# Side-chain swaps in a minibinder against a BppU N-terminal domain

An exposed β-strand poses two chemical problems for a binder. Its backbone needs hydrogen-bond partners in the right register, and its side chains, here a mix of hydrophobic groups and arginines, need suitable neighbors on either face. The target is a BppU N-terminal domain-containing protein from Streptosporangiaceae, and the sequence shown may be one domain of it. All structures and binding effects described here, however plausible, are computed rather than measured.

Target sequence: MAGIYRLKIDQGSTVKRALRWLRNGVPVDLTGAKARMEIRTSAGGTLLHRLDTINGGLVLGGTDGTIQILIPAAASTAWGTLQGVYDLEVIFPDETVTRLIQGTVAISAEVTTGE

Starting 80-residue binder: DDKDYISNIHPDENKEEAEKEAKKVIEKIKKGEEPSEEEYYGLSYYVNIKEYEKFKKETGSKNPIVFIIDKETIKDILKL

The two are predicted to dock like this:
């Protein structure tokens, strides 16, 4: 079962989050892996945004076992004040798929609007 | 079954409480008692606090920073 991680985003801010995956005392080797993260209105609902290792929204750290989550400010501005759900999956070179984390996404509205 | 424990950290939040609670669970483990899943979650949170500043510098990440770790890794980091 995937772990639960609640993602909070300030609208209009660049989001840079990092996580590290450790197993048996060592970082999990992510070399050659792919990752994807979809944000939806609900489980099975409308896709709001996708991050992956191809579009640069997810960056894997190889032998360091790290995953960076990068969301441009423009993306969250377009969403408005959303509540959503997400999961993050890692796809290893042998095609094993691991759902690493899942949870909610909460987006706080910008106080300062663009005039 | 092996389970990865995940916690999120907000800077300057609950550090002293997390340490106090973690020490209770550490003593439980030292006595040979098996912690609950919630207690392992609390230990993962404590581990994350201990590594937080290093990881923040290393990655440039903003909070929360998340470690995904199994029971054996928790014990290894805490030298249990």
């Amino acid at each position: 079962m995937a772990g639960i991680y609640r993602l909070k985003i300030d609208q209009g801010s660049t989001v840079k989050r990092a996580l590290r995956w450790l197993r048996n005392g060592v970082p999990v080797d992510l070399t050659g892996a792919k990752a994807r993260m979809e944000i939806r209105t609900s489980a099975g609902g409308t896709l709001l945004h996708r991050l992956d290792t191809i579009n640069g929204g997810l960056v894997l750290g190889g032998t360091d076992g790290t995953i960076q989550i990068l969301i441009p400010a423009a993306a969250s501005t377009a969403w408005g004040t959303l509540q959503g759900v997400y999961d993050l999956e890692v796809i290893f070179p042998d095609e094993t798929v691991t759902r690493l984390i899942q949870g909610t996404v909460a987006i706080s509205a910008e106080v300062t609007t663009g005039e | 079954d092996d389970k990865d424990y995940i916690s999120n950290i907000h800077p300057d939040e609950n550090k002293e409480e997390a340490e106090k609670e973690a020490k209770k669970v550490i003593e439980k483990i030292k006595k040979g008692e098996e912690p609950s899943e919630e207690e392992y979650y609390g230990l993962s949170y404590y581990v994350n606090i201990k590594e937080y500043e290093k990881f923040k510098k290393e990655t440039g990440s903003k909070n929360p920073i998340v470690f995904i770790i199994d029971k054996e890794t928790i014990k290894d980091i805490l030298k249990l």

In the starting model, binder strand 2 pairs with the target backbone at A18, R20 and L22. Binder strand 1 lies against target G3 and Y5, while the loop after strand 2 and the beginning of helix 3 meet the target's R23–G25 loop. Every swap is in the binder, and each design is made from, and compared with, the best design so far.

## The paired strand and its flanks

The first design combines E58->D with I68->E and ranks far lower than the start. No reliable complex is predicted. Binder E58 has no steady contact to lose, but I68 rests against target L19, W21, L100 and I101 while its backbone bonds to R20 and L22. A carboxylate would be costly to bury among those hydrophobic groups, which makes I68->E the likelier cause.

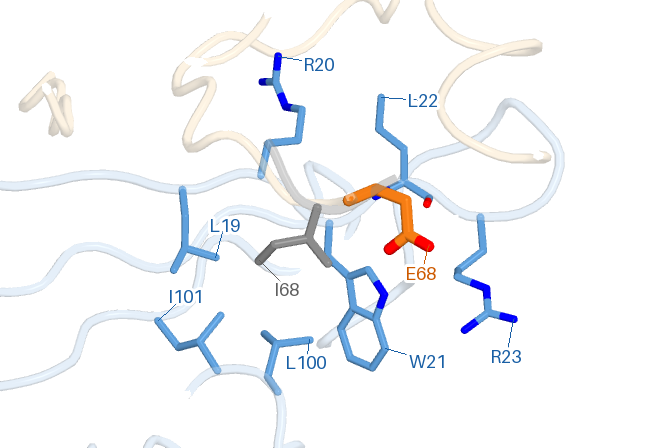
I68->E, laid onto the earlier pose near target L19, W21, L100 and I101, with the old side chain gray, the new one orange and target residues blue. Dashes in these pictures mark polar contacts in a single prediction; only those that persist from model to model count as bonds in the text.

Together, D4->N and T73->S are predicted to be beneficial. Binder D4 forms a hydrogen bond to target W21 and a salt bridge with R23, whereas N4 only grazes this area. S73 keeps threonine's hydrogen bonds to the backbone of target N24 and G25 but gives up its packing on L22 and G25. These changes do not explain the gain, though they suggest that the salt bridge is dispensable. Both swaps are carried forward.

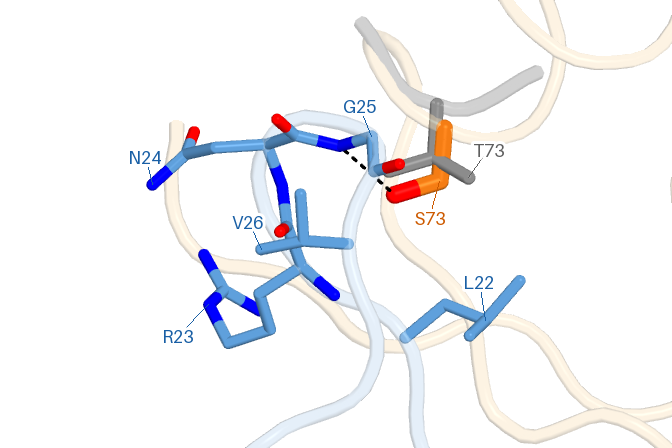
T73->S beside target L22, R23, N24 and G25.

A design with I65->L, I69->V and D76->Y is expected to be a much weaker binder. Beforehand, binder I65 lies against target A18, L19 and R20, while I69 and D76 only brush L22 and G25, respectively. Afterward, the binder cannot be placed with confidence. Leucine favors strands less than isoleucine does, and tyrosine adds bulk beside the target loop, but neither effect is isolated.

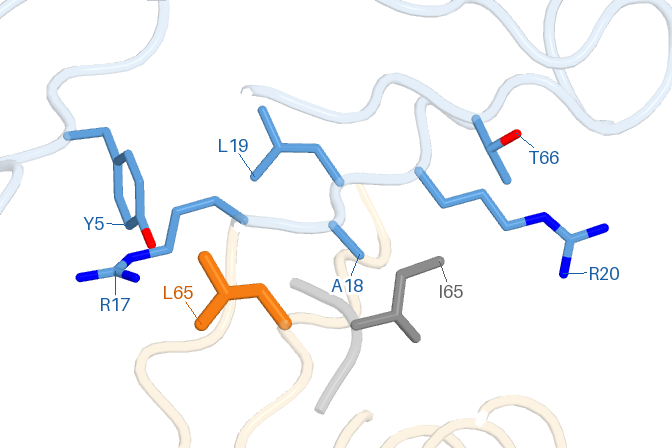
I65->L, laid onto the earlier pose near target A18, L19 and R20.

The combination of I6->Y, I65->D and I68->F also ranks far lower. Here the binder adopts a different pose. Y6 loses isoleucine's contact with target G3 and Y5, and the backbone of D65 bonds to target L22, formerly a partner of I68. F68 moves over to target Y5, L7, R17 and L19. The original strand register apparently cannot accommodate two new rings and a new charge together.

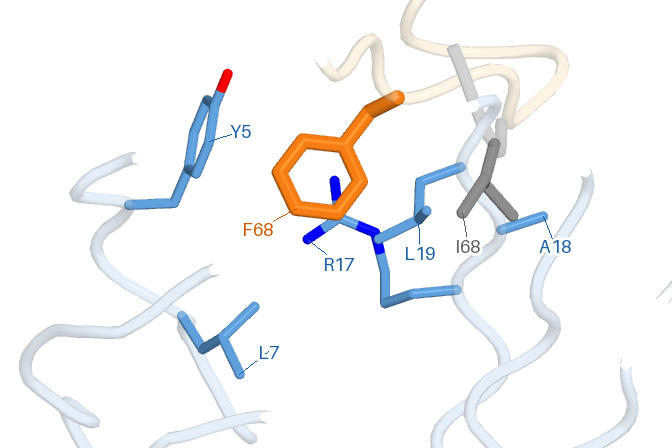
I68->F near target Y5, L7, R17 and L19, with the old binder laid onto the new pose.

## The helices and the amino-terminal segment

Pairing F55->W with D76->N is predicted to be neutral. On binder helix 2, W55 reaches target R20 and T66, where phenylalanine has no steady contact. N76 packs against target N24 and bonds to its backbone, and binder N4, N8 and E72 also gain contacts, while V66 loses touch with target L19. The added contacts bring no clear advantage, and neither swap is kept.

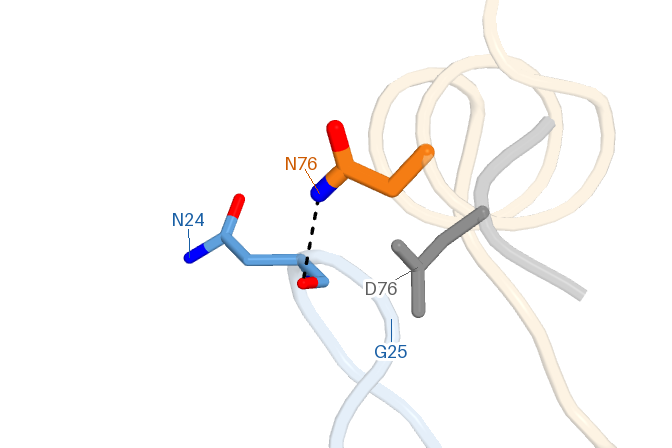
D76->N beside target N24 and G25.

With I6->V, N8->Q and D76->N, the design ranks higher. Binder V6 retains contact with target G3 and Y5 and adds I4. The longer Q8 forms a hydrogen bond to target Y5, which asparagine hardly reaches, and N76 again bonds to the N24 backbone. Along strand 2, binder V66 gains target R17 as I65 loosens its packing. Better reach toward Y5 may contribute, although the swaps are not tested separately. This becomes the best design so far.

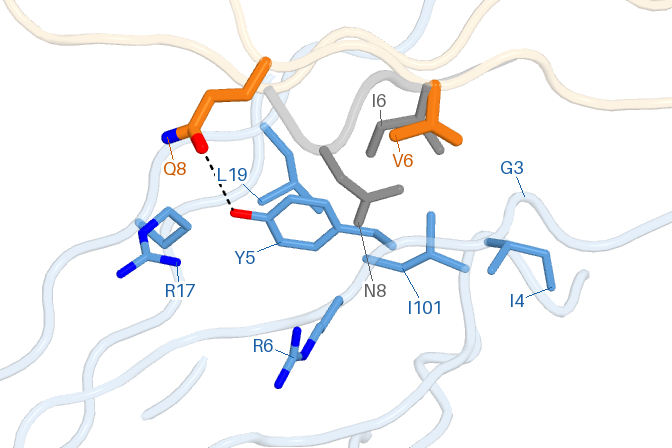
I6->V and N8->Q near target G3, I4 and Y5.

The ranking is essentially unchanged by N4->Q and E72->T. In the best design so far, binder N4 hydrogen-bonds to the backbone of target M1 and L100; Q4 instead rests against A2. T72 contacts target N24, as glutamate does. Binder Q8 and D70 also lose their hydrogen bonds, so these polar contacts may each count for little, or their loss may be offset. The swaps are not retained.

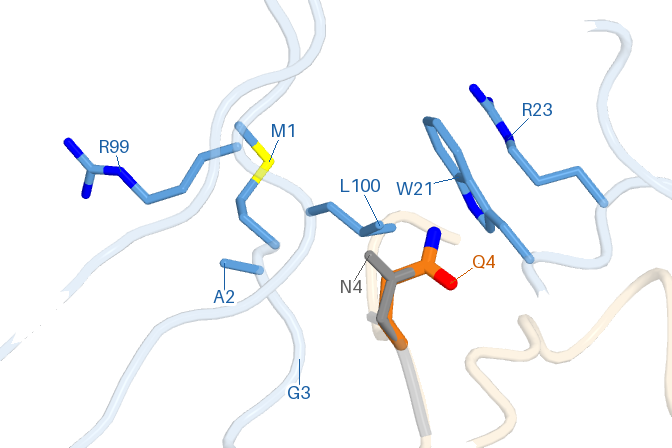
N4->Q near target M1, A2 and L100.

## Strand 2 and its neighbors

Introducing I65->W, I68->L and D70->T is predicted to be strongly deleterious. The model no longer settles on a pose. Tryptophan adds bulk where binder I65 only skims the target strand, and threonine replaces the aspartate that bonds to the target N24 backbone. Leucine keeps position 68 hydrophobic but branches farther from the backbone, so it may fit target L19, W21 and L100 less well. Any of the three could be responsible.

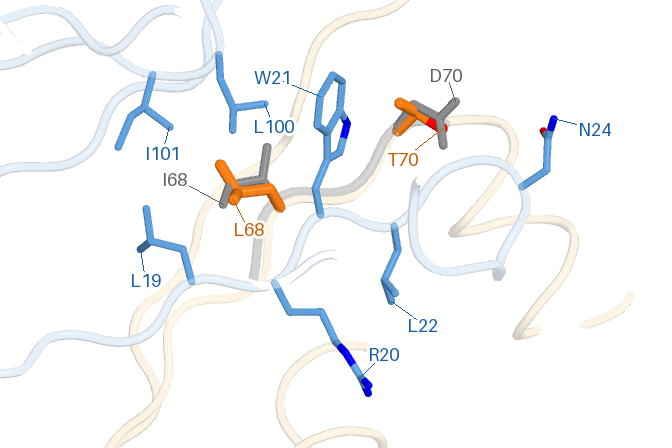
I68->L and D70->T near target L19, W21, N24 and L100.

A weaker binder is expected from V6->I with D70->N. Binder I6 keeps valine's contacts and adds target I101. N70 still lies against target R23 but loses the hydrogen bond to the N24 backbone, and binder D2 loses its backbone bond to target M1. Aspartate's charge may suit a position beside an arginine better than a neutral amide does, although the larger residue at 6 could share the cost.

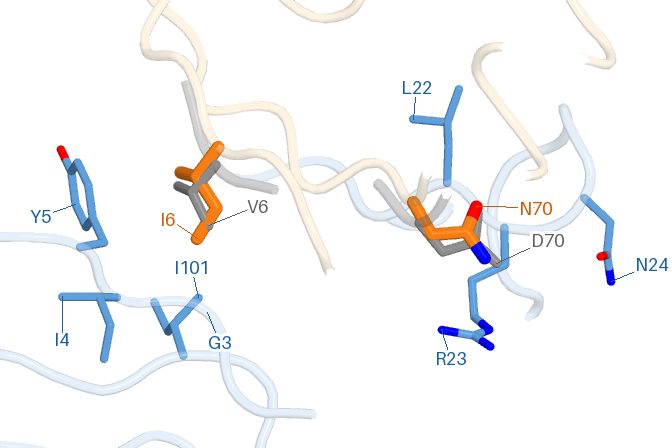
V6->I and D70->N with target G3, I4, Y5, R23, N24 and I101.

The design carrying V6->M, V66->F and F67->R ranks far lower. It yields no dependable binding geometry. Binder V6 and V66 both pack against target Y5, so enlarging them together may crowd it. Binder F67 lies against target R20, and arginine there would bring like charges together. Both explanations are reasonable, and this design cannot distinguish them.

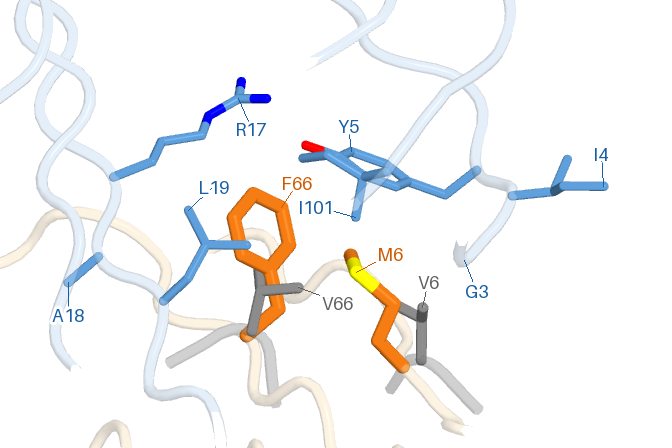
V66->F and V6->M near target Y5, R17 and L19.

A large deleterious effect is likewise predicted for I69->W with S73->L. The binder's position becomes uncertain. Tryptophan is much larger than the isoleucine that contacts target L22. Leucine lacks the hydroxyl with which binder S73 can bond to the backbone of target N24 and G25, and it could leave those polar groups covered but unpaired.

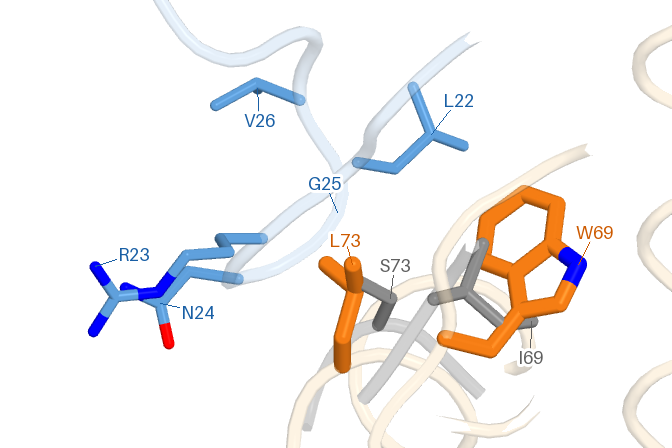
S73->L and I69->W, laid onto the earlier pose near target L22, N24 and G25.

Combining F55->W, V66->I and E72->Q gives a design that is expected to be a stronger binder. By this stage binder F55 touches target R20, and the larger indole extends that contact to D64 and T66. Binder I66 keeps the backbone bonds to target A18 and R20 and the packing on Y5 and L19, though not on R17. Q72 contacts target N24 as before. Since F55->W appeared earlier in a neutral design, any benefit from it may depend on its surroundings. All three swaps enter the best design so far.

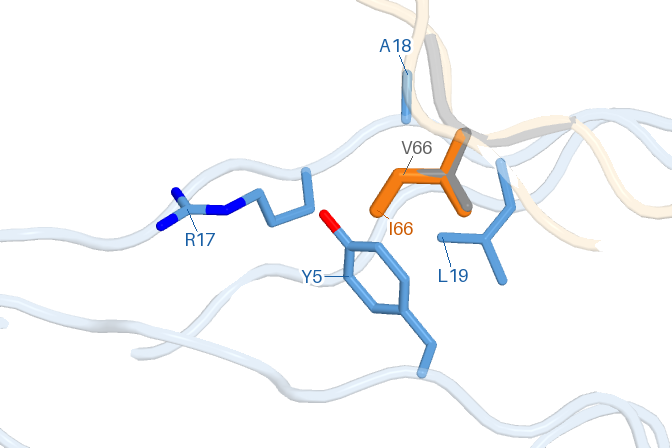
V66->I beside target Y5, R17, A18 and L19.

## The outer surface and the loop contacts

The swaps D2->G, G42->I and K79->G are predicted to be neutral as a group. Binder residue 2 bonds to target M1 through its backbone, which glycine can do equally well. Positions 42 and 79 have no steady target contact before or after. Binder N76 loses its packing on target N24 without evident cost. The best design so far stands.

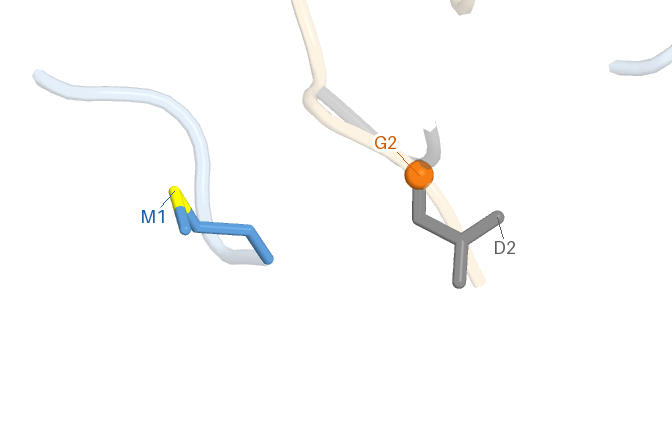
D2->G beside target M1.

With F67->Y, I68->L and D70->A, the design ranks far lower. No convincing pose remains. Tyrosine adds a hydroxyl to the ring beside target R20, leucine reshapes the contact with L19, W21 and L100, and alanine removes the carboxylate near R23 and N24. This is the second such outcome when binder I68 and D70 change together, which implicates the pair without separating them.

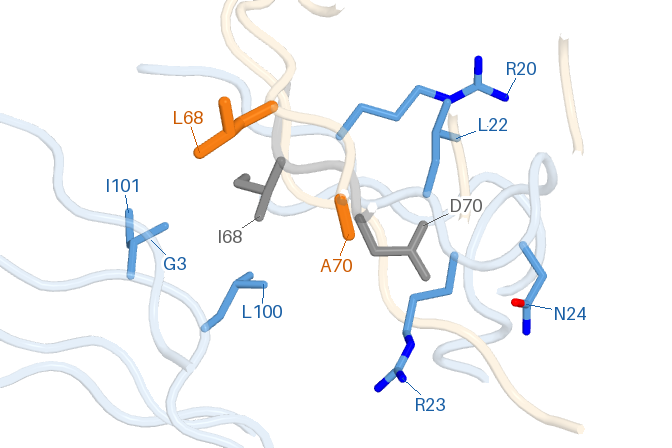
I68->L and D70->A, laid onto the earlier pose near target R20, L22, R23, N24 and L100.

No appreciable change in rank follows from D2->G, H10->N and K15->L. Binder G2 preserves the backbone bond to target M1, and neither of the other positions engages the target steadily with either residue. The swaps are set aside.

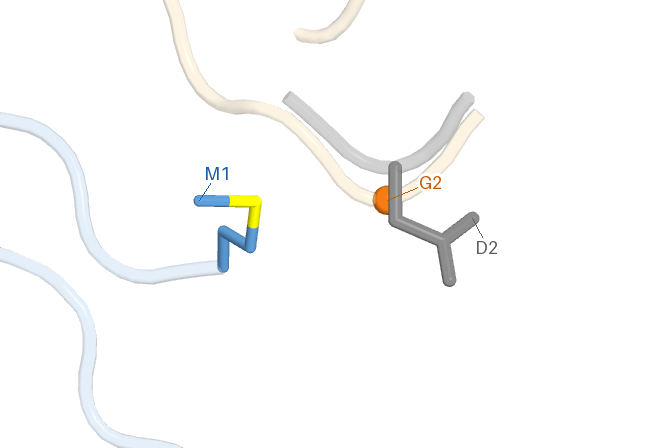
D2->G next to target M1.

D2->G with K75->L is also predicted to be neutral and is not kept. The bond to target M1 persists, and binder position 75 makes no lasting contact as lysine or leucine. Three neutral designs containing G2 suggest that the aspartate side chain contributes little.

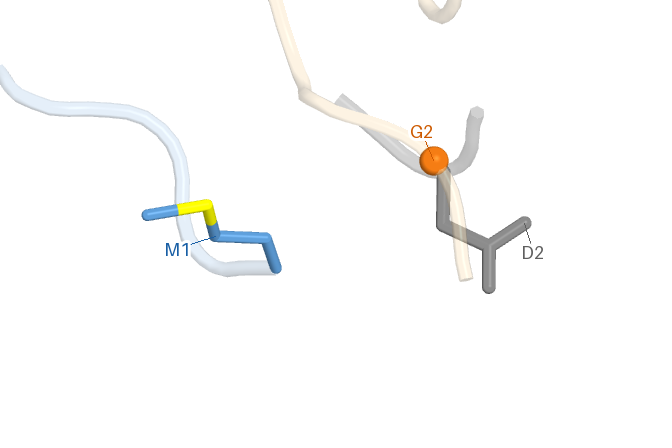
D2->G and target M1.

A much weaker binder is expected when K3->Y, N4->W and S73->P are combined. Binder Y3, like lysine, only brushes target M1. W4 trades a hydrogen bond to the M1 backbone for packing on target A2, W21 and L100. P73 loses the bonds to target N24 and G25, binder N76 lets go of N24, and W55 loses target D64. Proline has neither a hydroxyl nor a backbone NH, so it plausibly detaches helix 3 from the loop. New packing by W4 and along strand 2 does not compensate.

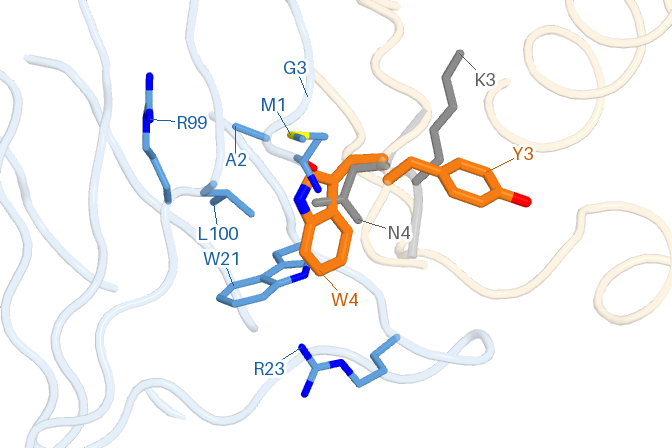
N4->W and K3->Y near target M1, A2, W21 and L100.

The set D2->E, N76->F and I77->A is predicted to be deleterious. Binder E2 keeps the backbone bond to target M1. F76 cannot reproduce asparagine's hydrogen bond and only skims target N24 and G25, while A77 loses isoleucine's contact with G25. The loss probably arises in helix 3, given the tolerance already seen at position 2.

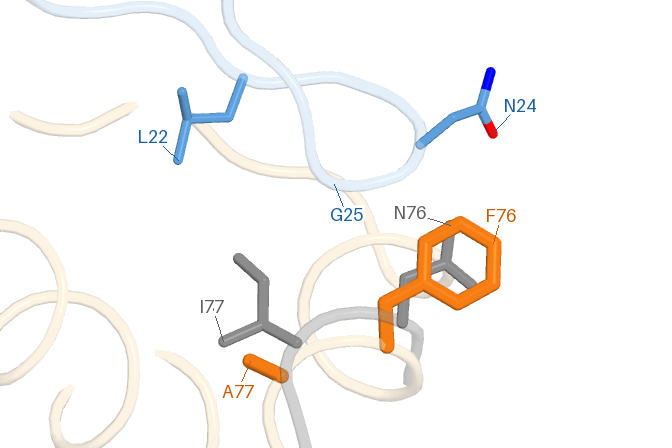
N76->F and I77->A near target L22, N24 and G25.

## Helix 2 and the target strand

Reverting two positions with W55->F and I66->V gives a design that ranks lower. Binder F55 only grazes target R20 and loses D64 and T66. V66 keeps the backbone pairing and regains target R17, and binder I65 and F67 add some packing. Because Q72 remains, the comparison shows that W55 and I66 help as a pair, without dividing the credit. The reversions are discarded.

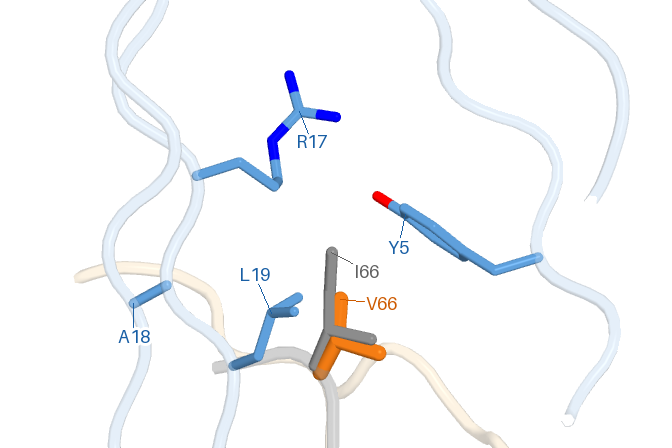
I66->V beside target Y5, R17, A18 and L19.

## The final interface

The best design overall carries D4->N, I6->V, N8->Q, F55->W, V66->I, E72->Q, T73->S and D76->N. It ranks far higher than the start, and its interface is predicted with confidence.

Final binder: DDKNYVSQIHPDENKEEAEKEAKKVIEKIKKGEEPSEEEYYGLSYYVNIKEYEKWKKETGSKNPIIFIIDKQSIKNILKL

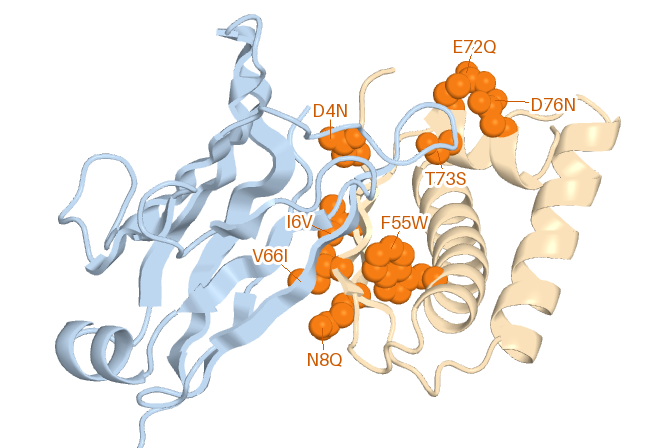
The whole final complex, with the target pale blue, the binder pale orange and side chains that differ from the start shown as orange spheres.

The predictions favor a binder that pairs its backbone with target A18, R20 and L22 through positions 66 and 68. Both positions suit β-branched hydrophobic residues, with I66 against target Y5 and L19, and I68 against L19, W21 and L100. Every design that replaces I68 ranks far lower, although each contains other swaps. Binder F67 and W55 provide aromatic surfaces for target R20, and I69 covers L22.

At the target's R23–G25 loop, the favored residues are compact and polar: aspartate at binder position 70, a small hydroxyl-bearing residue at 73 and asparagine at 76, with I77 packing alongside. On strand 1, valine at 6 and glutamine at 8 suit the surface around target Y5. Binder position 2 and the sampled positions away from the interface appear tolerant.

The predictions argue against charge at binder position 68, added bulk at 6, 65 and 69, a ring at 66, a positive residue facing target R20, and nonpolar replacements for the loop's hydrogen-bond partners. These cautions come from combined swaps, so they are firmer for each region than for any single residue.